# Interface changes in a nanobody designed against a DUF4262 protein

The target is a DUF4262 domain-containing protein from Sphingomonadaceae.

Target sequence: MSDRPLNDYETRILANVRDHGCHVVSVFDSEDDAKSFVYSVGFWESVGQPEVIILGLPAQMGAFAVNETYRQCKAGLQLADGQLIEGLLDGYDVTCMARAVDRQHLIPDYLNSALWYHNFRTGQPLDAVYQLVWTYEGRWPWDEAAPVELLEDQPLLYSGKFH

Starting nanobody, numbered sequentially along the chain: EVQLVESGGGLVQPGGSLTLSCAASGFTIGLAAPAWYRQAPGKKRELVAGIASFGLTFYMDSVKGRFTISRDNAKNSVYLQMNSLRAEDTAVYYCAALDADGRGLENAALYWGQGTLVTVSS

Predicted structure:
Amino acid sequence: MSDRPLNDYETRILANVRDHGCHVVSVFDSEDDAKSFVYSVGFWESVGQPEVIILGLPAQMGAFAVNETYRQCKAGLQLADGQLIEGLLDGYDVTCMARAVDRQHLIPDYLNSALWYHNFRTGQPLDAVYQLVWTYEGRWPWDEAAPVELLEDQPLLYSGKFH
Amino acid sequence: EVQLVESGGGLVQPGGSLTLSCAASGFTIGLAAPAWYRQAPGKKRELVAGIASFGLTFYMDSVKGRFTISRDNAKNSVYLQMNSLRAEDTAVYYCAALDADGRGLENAALYWGQGTLVTVSS
């Protein structure tokens, strides 16, 4: 483990977790096939729940959903694979489901700051993250009638169909 | 320098239409996560419409079916077509976007335009 001084961004993560219960990361890639996503840092420390990642939404909506997930976890929500989570995006007709992210996807490309923070604070690797899968016009990505863009916008980081 | 400039606001009667435009310049890689917000007097700024990365569009429930967000990447511009306008749509409308500088930077700055006023009144 490197013991170098923290940079400004790492210091801000610590401050946000201390002051707000979590830090929210928005990631953009300039490639046409690239993903855009938002994820949490500090849920484990602050509310004893896995981190969450949400892919494909406009960044402000993704950030709102992550922050609202924090608030619901603080109020007692416990994340579980297949759990429907209401109220994350009220006013936009979007429902979310938590799906456990496969260990092969717990990598810096998706979760760089969460991986760093968890190891920095606990000395242990991050091993639990949930993807918040969202609906578009009432359709899940696995629904037969779902527009092709729905799956393209939110690549699935979990395995197994949900019924 | 990053700039977003809105235009197209004005006074319109209920049931009327307006098209808002947002011209973007100075972005390092390009306009990311474009969205329209609005703020009525005494109310919080609210997200009206946004565009996902692969083109799915999102709308607040009260404007869905009446408003359409679109973008023209060649012109680095974002539009909001507003139809069947109601008095409750009266607000200052803001264009917002992130400056994506590649490699998934976790501090992508959110930029706002100066706003354009839409008044819906008899």

All structures and binding outcomes described here are computed, and none has been measured.

## Contacts around target L57 and P58

The first mutant changes A to M at position 33, in CDR1, and its predicted affinity increases over that of the starting design. The start cannot be placed reliably on the target, whereas binder M33 rests against target loop residues L57 and P58. The longer side chain probably reaches a nonpolar surface that alanine cannot. This mutant becomes the reference.

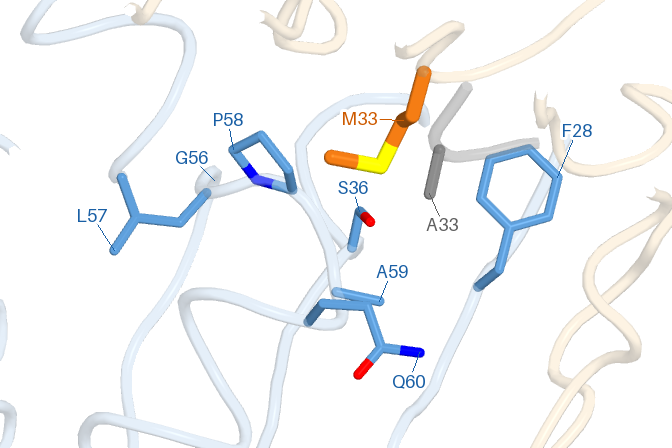
A to M at position 33, with the old side chain in gray, the new one in orange and target residues, including L57 and P58, in blue. Each close-up shows one of several predicted models, with close polar atoms joined by dashes; the text goes by what most predictions agree on, which may be fewer bonds.

Against the reference, F to L at position 58, in CDR2, is predicted to leave binding about the same. Leucine keeps the ring's contacts with target L57, P58, M61 and Y136 but misses W134. Binder L56 trades target W134 for P147, and binder S53 gains a backbone hydrogen bond with target G56. Gains and losses may cancel, and the reference keeps F58.

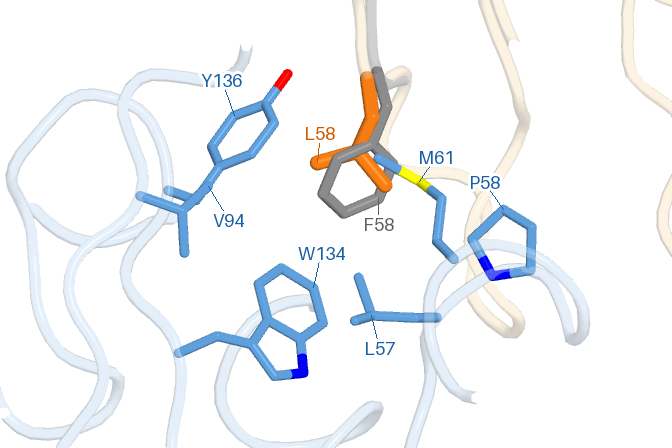
F to L at position 58, beside target L57, P58, M61, W134 and Y136.

## The target loop around S30 and the helix around D153

With the reference as the baseline, R to I at position 103, in CDR3, lowers predicted affinity. Binder R103 lies against target E31 and forms a salt bridge with it. Isoleucine has no charge to offer, which may be why the mutant finds no convincing placement. Arginine stays.

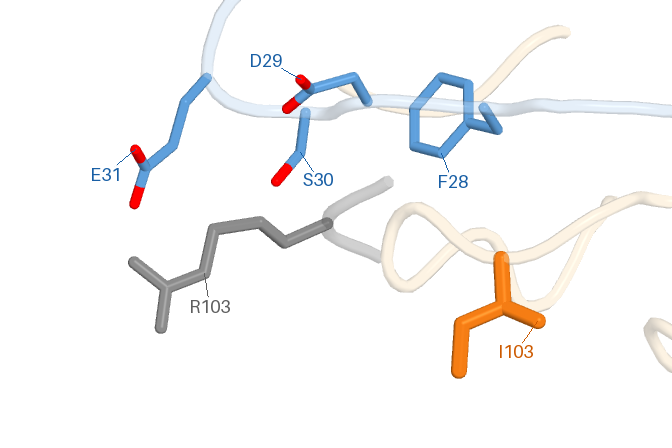
R to I at position 103, overlaid on the reference pose near target D29, S30 and E31.

Next to the reference, the mutant with F to P at position 54 and G to P at position 102 is expected to bind far worse. In CDR2, F54 contacts target D33, A34, E149, E152 and D153, while in CDR3 the G102 backbone hydrogen bonds to target S30. With both prolines, the binding mode is uncertain. Proline restricts the backbone and lacks an amide hydrogen, so either change could disturb its loop, and neither is kept.

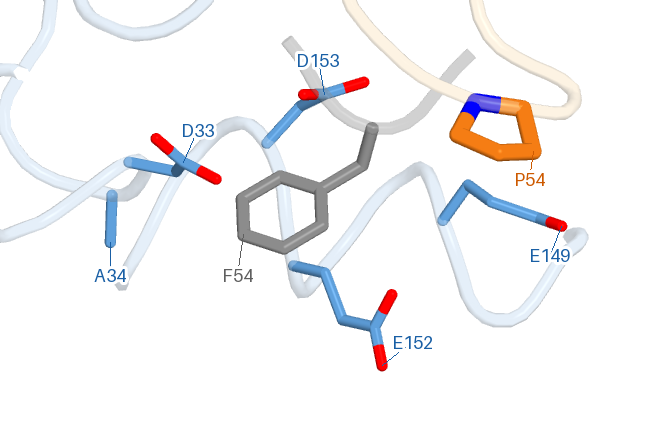
F to P at position 54, overlaid on the reference pose near target E149, E152 and D153.

In the model, A to L at position 52 with D to S at position 101 appears to leave the nanobody far better at binding. In CDR2, A52 only grazes target G56 and D153, whereas L52 packs against P58, W134 and D153. CDR3 position 101 stays in marginal contact with target S30. Among other shifts, binder M33 reaches target S36, and binder S53 hydrogen bonds to the backbone of target A34. Leucine plausibly fills a gap, but removing a negative charge near an acidic target loop could also help, and the two effects are not separated. Both changes enter the reference.

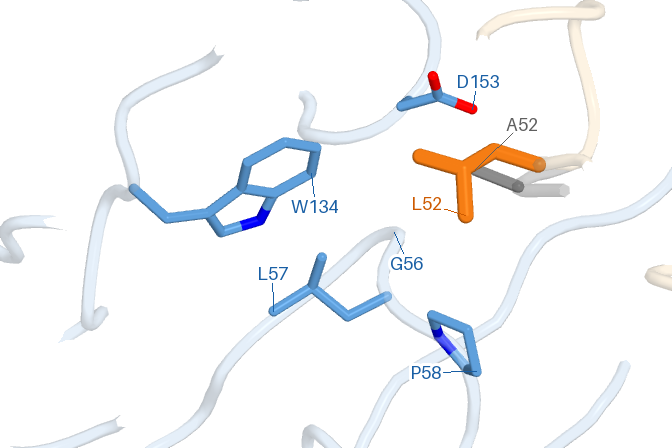
A to L at position 52, beside target P58, W134 and D153.

## CDR3 along the target strand and CDR2 at the acidic surface

The mutant with N to Y at position 107 and A to W at position 108 is a far weaker predicted binder than the reference. In CDR3, N107 pairs backbone to backbone with target strand residue S26, and A108 lightly touches target S26 and F28. No dependable complex emerges for the mutant, perhaps because large rings obstruct this close approach. Both changes are dropped.

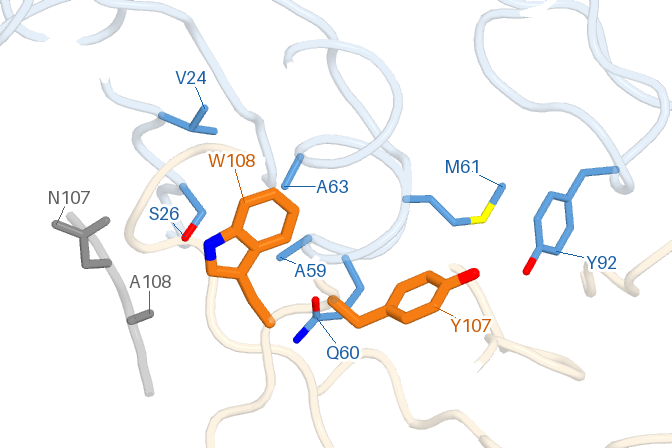
N to Y at position 107 and A to W at position 108, overlaid on the reference pose near target V24, S26 and Q60.

Following F to I at position 54 and L to W at position 110, computed affinity decreases sharply. Binder F54 lies against target helix residues E149, E152 and D153, while L110 in CDR3 only brushes target Q60. The mutant cannot be positioned with confidence. Loss of the flat ring, added bulk in CDR3 or both may be responsible, and the reference stands.

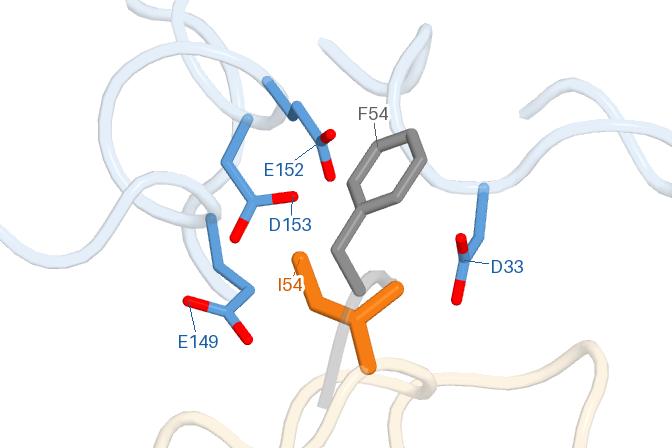
F to I at position 54, beside target D33, E149, E152 and D153.

Against the reference, S to D at position 53, in CDR2, is predicted to make a far poorer binder. Serine hydrogen bonds to the backbone of target A34, whereas aspartate bonds to target S36. Binder G102 and G104 also lose hydrogen bonds to target S30 and D29, respectively. A negative charge near target D33 and D153 may shift the fit enough to affect CDR3. Serine is retained.

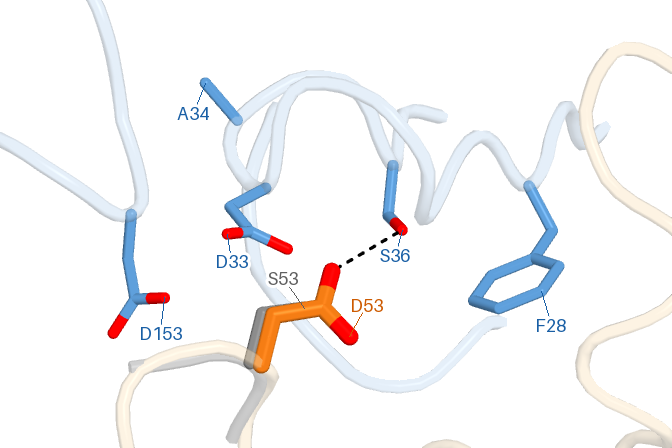
S to D at position 53, beside target D33, A34, S36 and D153.

Relative to the reference, L to D at position 56 with A to L at position 100 greatly lowers modelled affinity. In CDR2, L56 nestles against target Y136, P147, E149 and L150, while A100 in CDR3 skims target F28 and S30. The mutant has no well-defined placement. Aspartate seems ill suited to a largely nonpolar patch bordered by glutamate, though crowding at position 100 may contribute. Neither change is carried forward.

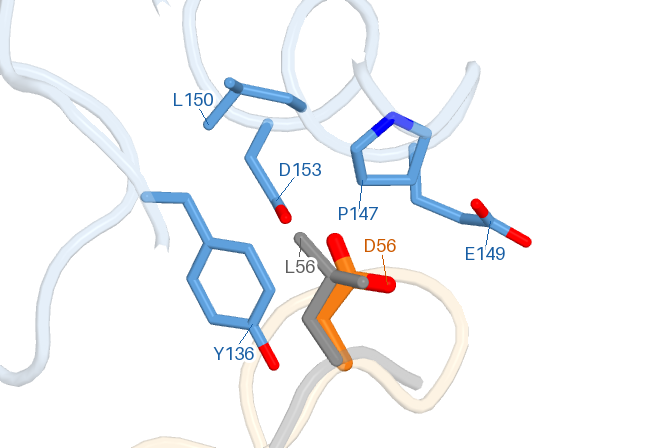
L to D at position 56, overlaid on the reference pose near target Y136, P147, E149 and L150.

Next to the reference, the mutant with only F to P at position 54 is predicted to bind far worse. Where phenylalanine covers target E149, E152 and D153, proline scarcely reaches E149. Binder S53 and L56 pick up target D153, but binder L52 loses it, and S53 gives up its bond to target A34. The missing ring and constrained backbone may both matter, and F54 remains.

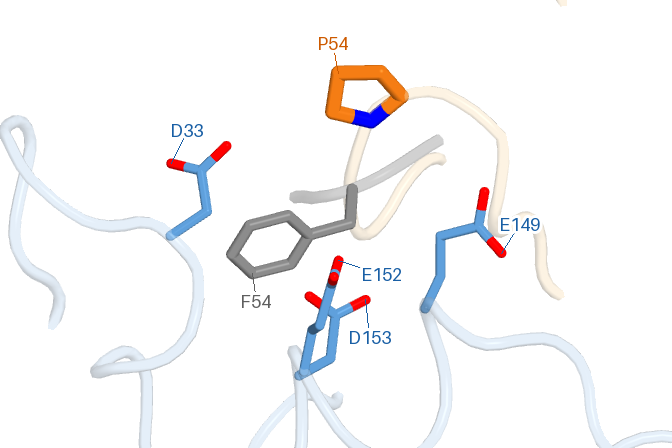
F to P at position 54, beside target D33, E149, E152 and D153.

In the model, F to Y at position 54 appears to leave the nanobody worse at binding. Tyrosine preserves the packing against target E149, E152 and D153, and its backbone hydrogen bonds to D153. Farther away, binder G102 loses its bonds to target S30, while binder E106 gains one to target S113. These mixed contacts do not clearly explain the decline. The change is not kept.

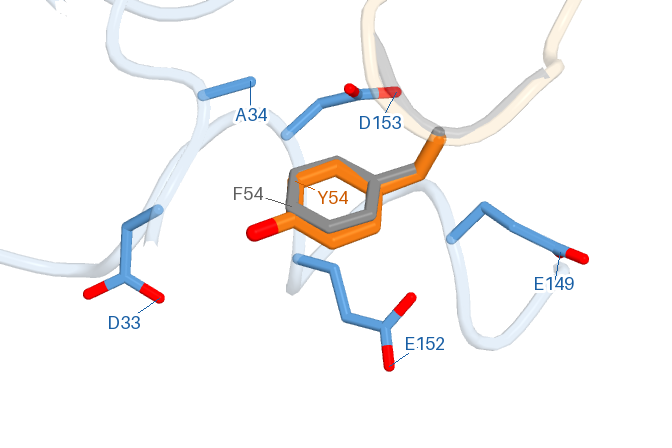
F to Y at position 54, beside target A34, E149, E152 and D153.

## Contacts around target M61, R12 and F28

The mutant with F to L at position 58 and N to D at position 107 is a stronger predicted binder than the reference. Binder F58 touches target L57, M61, Y92, V94 and Y136, of which L58 keeps only M61. Binder D107 preserves the backbone pairing with target S26, and adds packing against Y9 and a salt bridge with R12. Binder A108 and framework D61 gain hydrogen bonds to the backbones of target S26 and Y92, respectively. Since L58 alone makes little difference in an earlier reference, the new charge pair is a plausible cause, although D107 is never tested alone. Both changes join the reference.

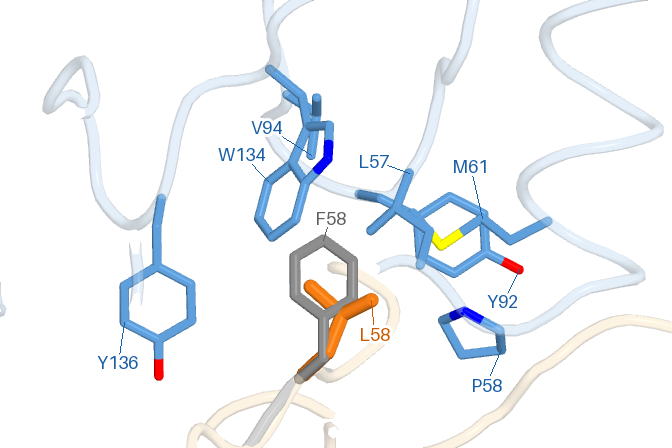
F to L at position 58, beside target L57, M61, Y92, V94 and Y136.

Following A to M at position 32, in CDR1, predicted affinity decreases. Alanine sits against target F28, which methionine hardly touches despite its length. Binder M33, L52 and D61 also lose interactions with target S36, W134 and Y92, respectively. The larger side chain may displace its neighbours, and A32 is kept.

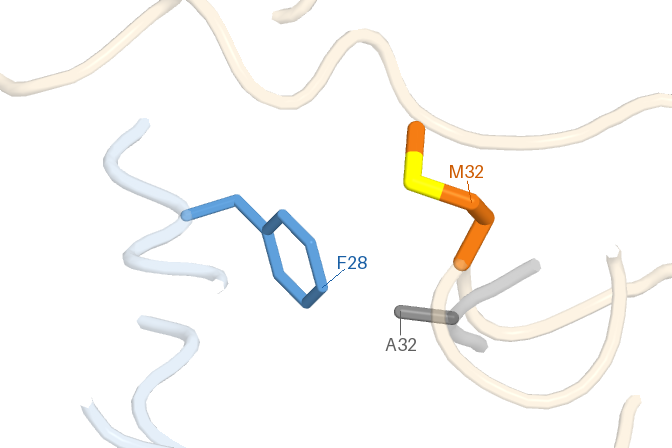
A to M at position 32, beside target F28.

## The flanks of binder F54

Against the reference, S to D at position 53 with G to I at position 104 is predicted to give a far poorer binder. Aspartate replaces serine's hydrogen bond to target A34 with glancing contacts to F28, K35, S36 and D153. In CDR3, I104 keeps the backbone pairing with target F28, and R103 gains a salt bridge with target D29. The earlier result for D53 alone suggests that it could account for the loss, leaving the effect of I104 unknown. Neither is adopted.

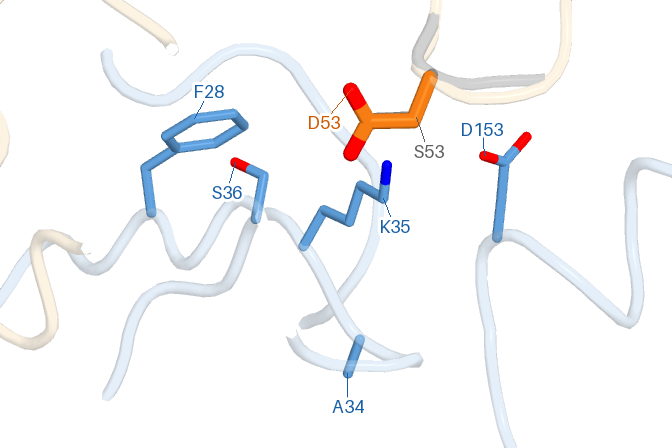
S to D at position 53, beside target F28, A34, K35, S36 and D153.

With the reference as the baseline, L to N at position 56 greatly lowers computed affinity. Leucine contacts target Y136, P147, E149 and L150, whereas the asparagine mutant yields no reliable complex. Because asparagine is neutral, lost nonpolar packing is a likely explanation that would also fit the earlier aspartate. Leucine stays.

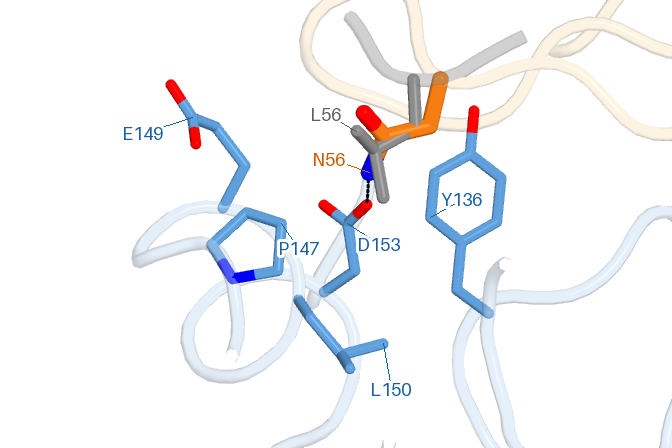
L to N at position 56, beside target Y136, P147, E149 and L150.

## The interface as a whole

The best design combines M33, L52, L58, S101 and D107, and is predicted to bind far better than the start, with a confidently modelled interface.

Its sequence is: EVQLVESGGGLVQPGGSLTLSCAASGFTIGLAMPAWYRQAPGKKRELVAGILSFGLTLYMDSVKGRFTISRDNAKNSVYLQMNSLRAEDTAVYYCAALDASGRGLEDAALYWGQGTLVTVSS

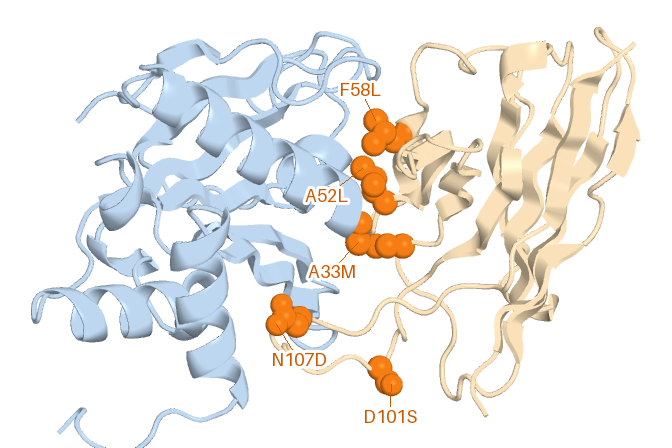
The whole complex, with the target in pale blue, the binder in pale orange and side chains that differ from the start as orange spheres.

The predictions favor sizeable nonpolar side chains at binder positions 33 and 52, against target P58, although the evidence for L52 comes paired with S101. They also favor phenylalanine at 54 against the target helix, leucine at 56 against target Y136, P147 and L150, and small residues at 32 and 53, namely alanine and a hydrogen-bonding serine. Position 58 accepts phenylalanine or leucine. In CDR3, the preferred arrangement pairs the backbone with target S26, F28 and S30, and matches charges locally, with binder R103 facing target E31 and binder D107 facing target R12.

The predictions disfavor methionine at binder position 32, aspartate at 53, proline or even tyrosine at 54, a small polar side chain at 56 and isoleucine in place of the charge at 103. Large aromatic residues at 107, 108 and 110 also warrant caution, though they appear only in combined changes.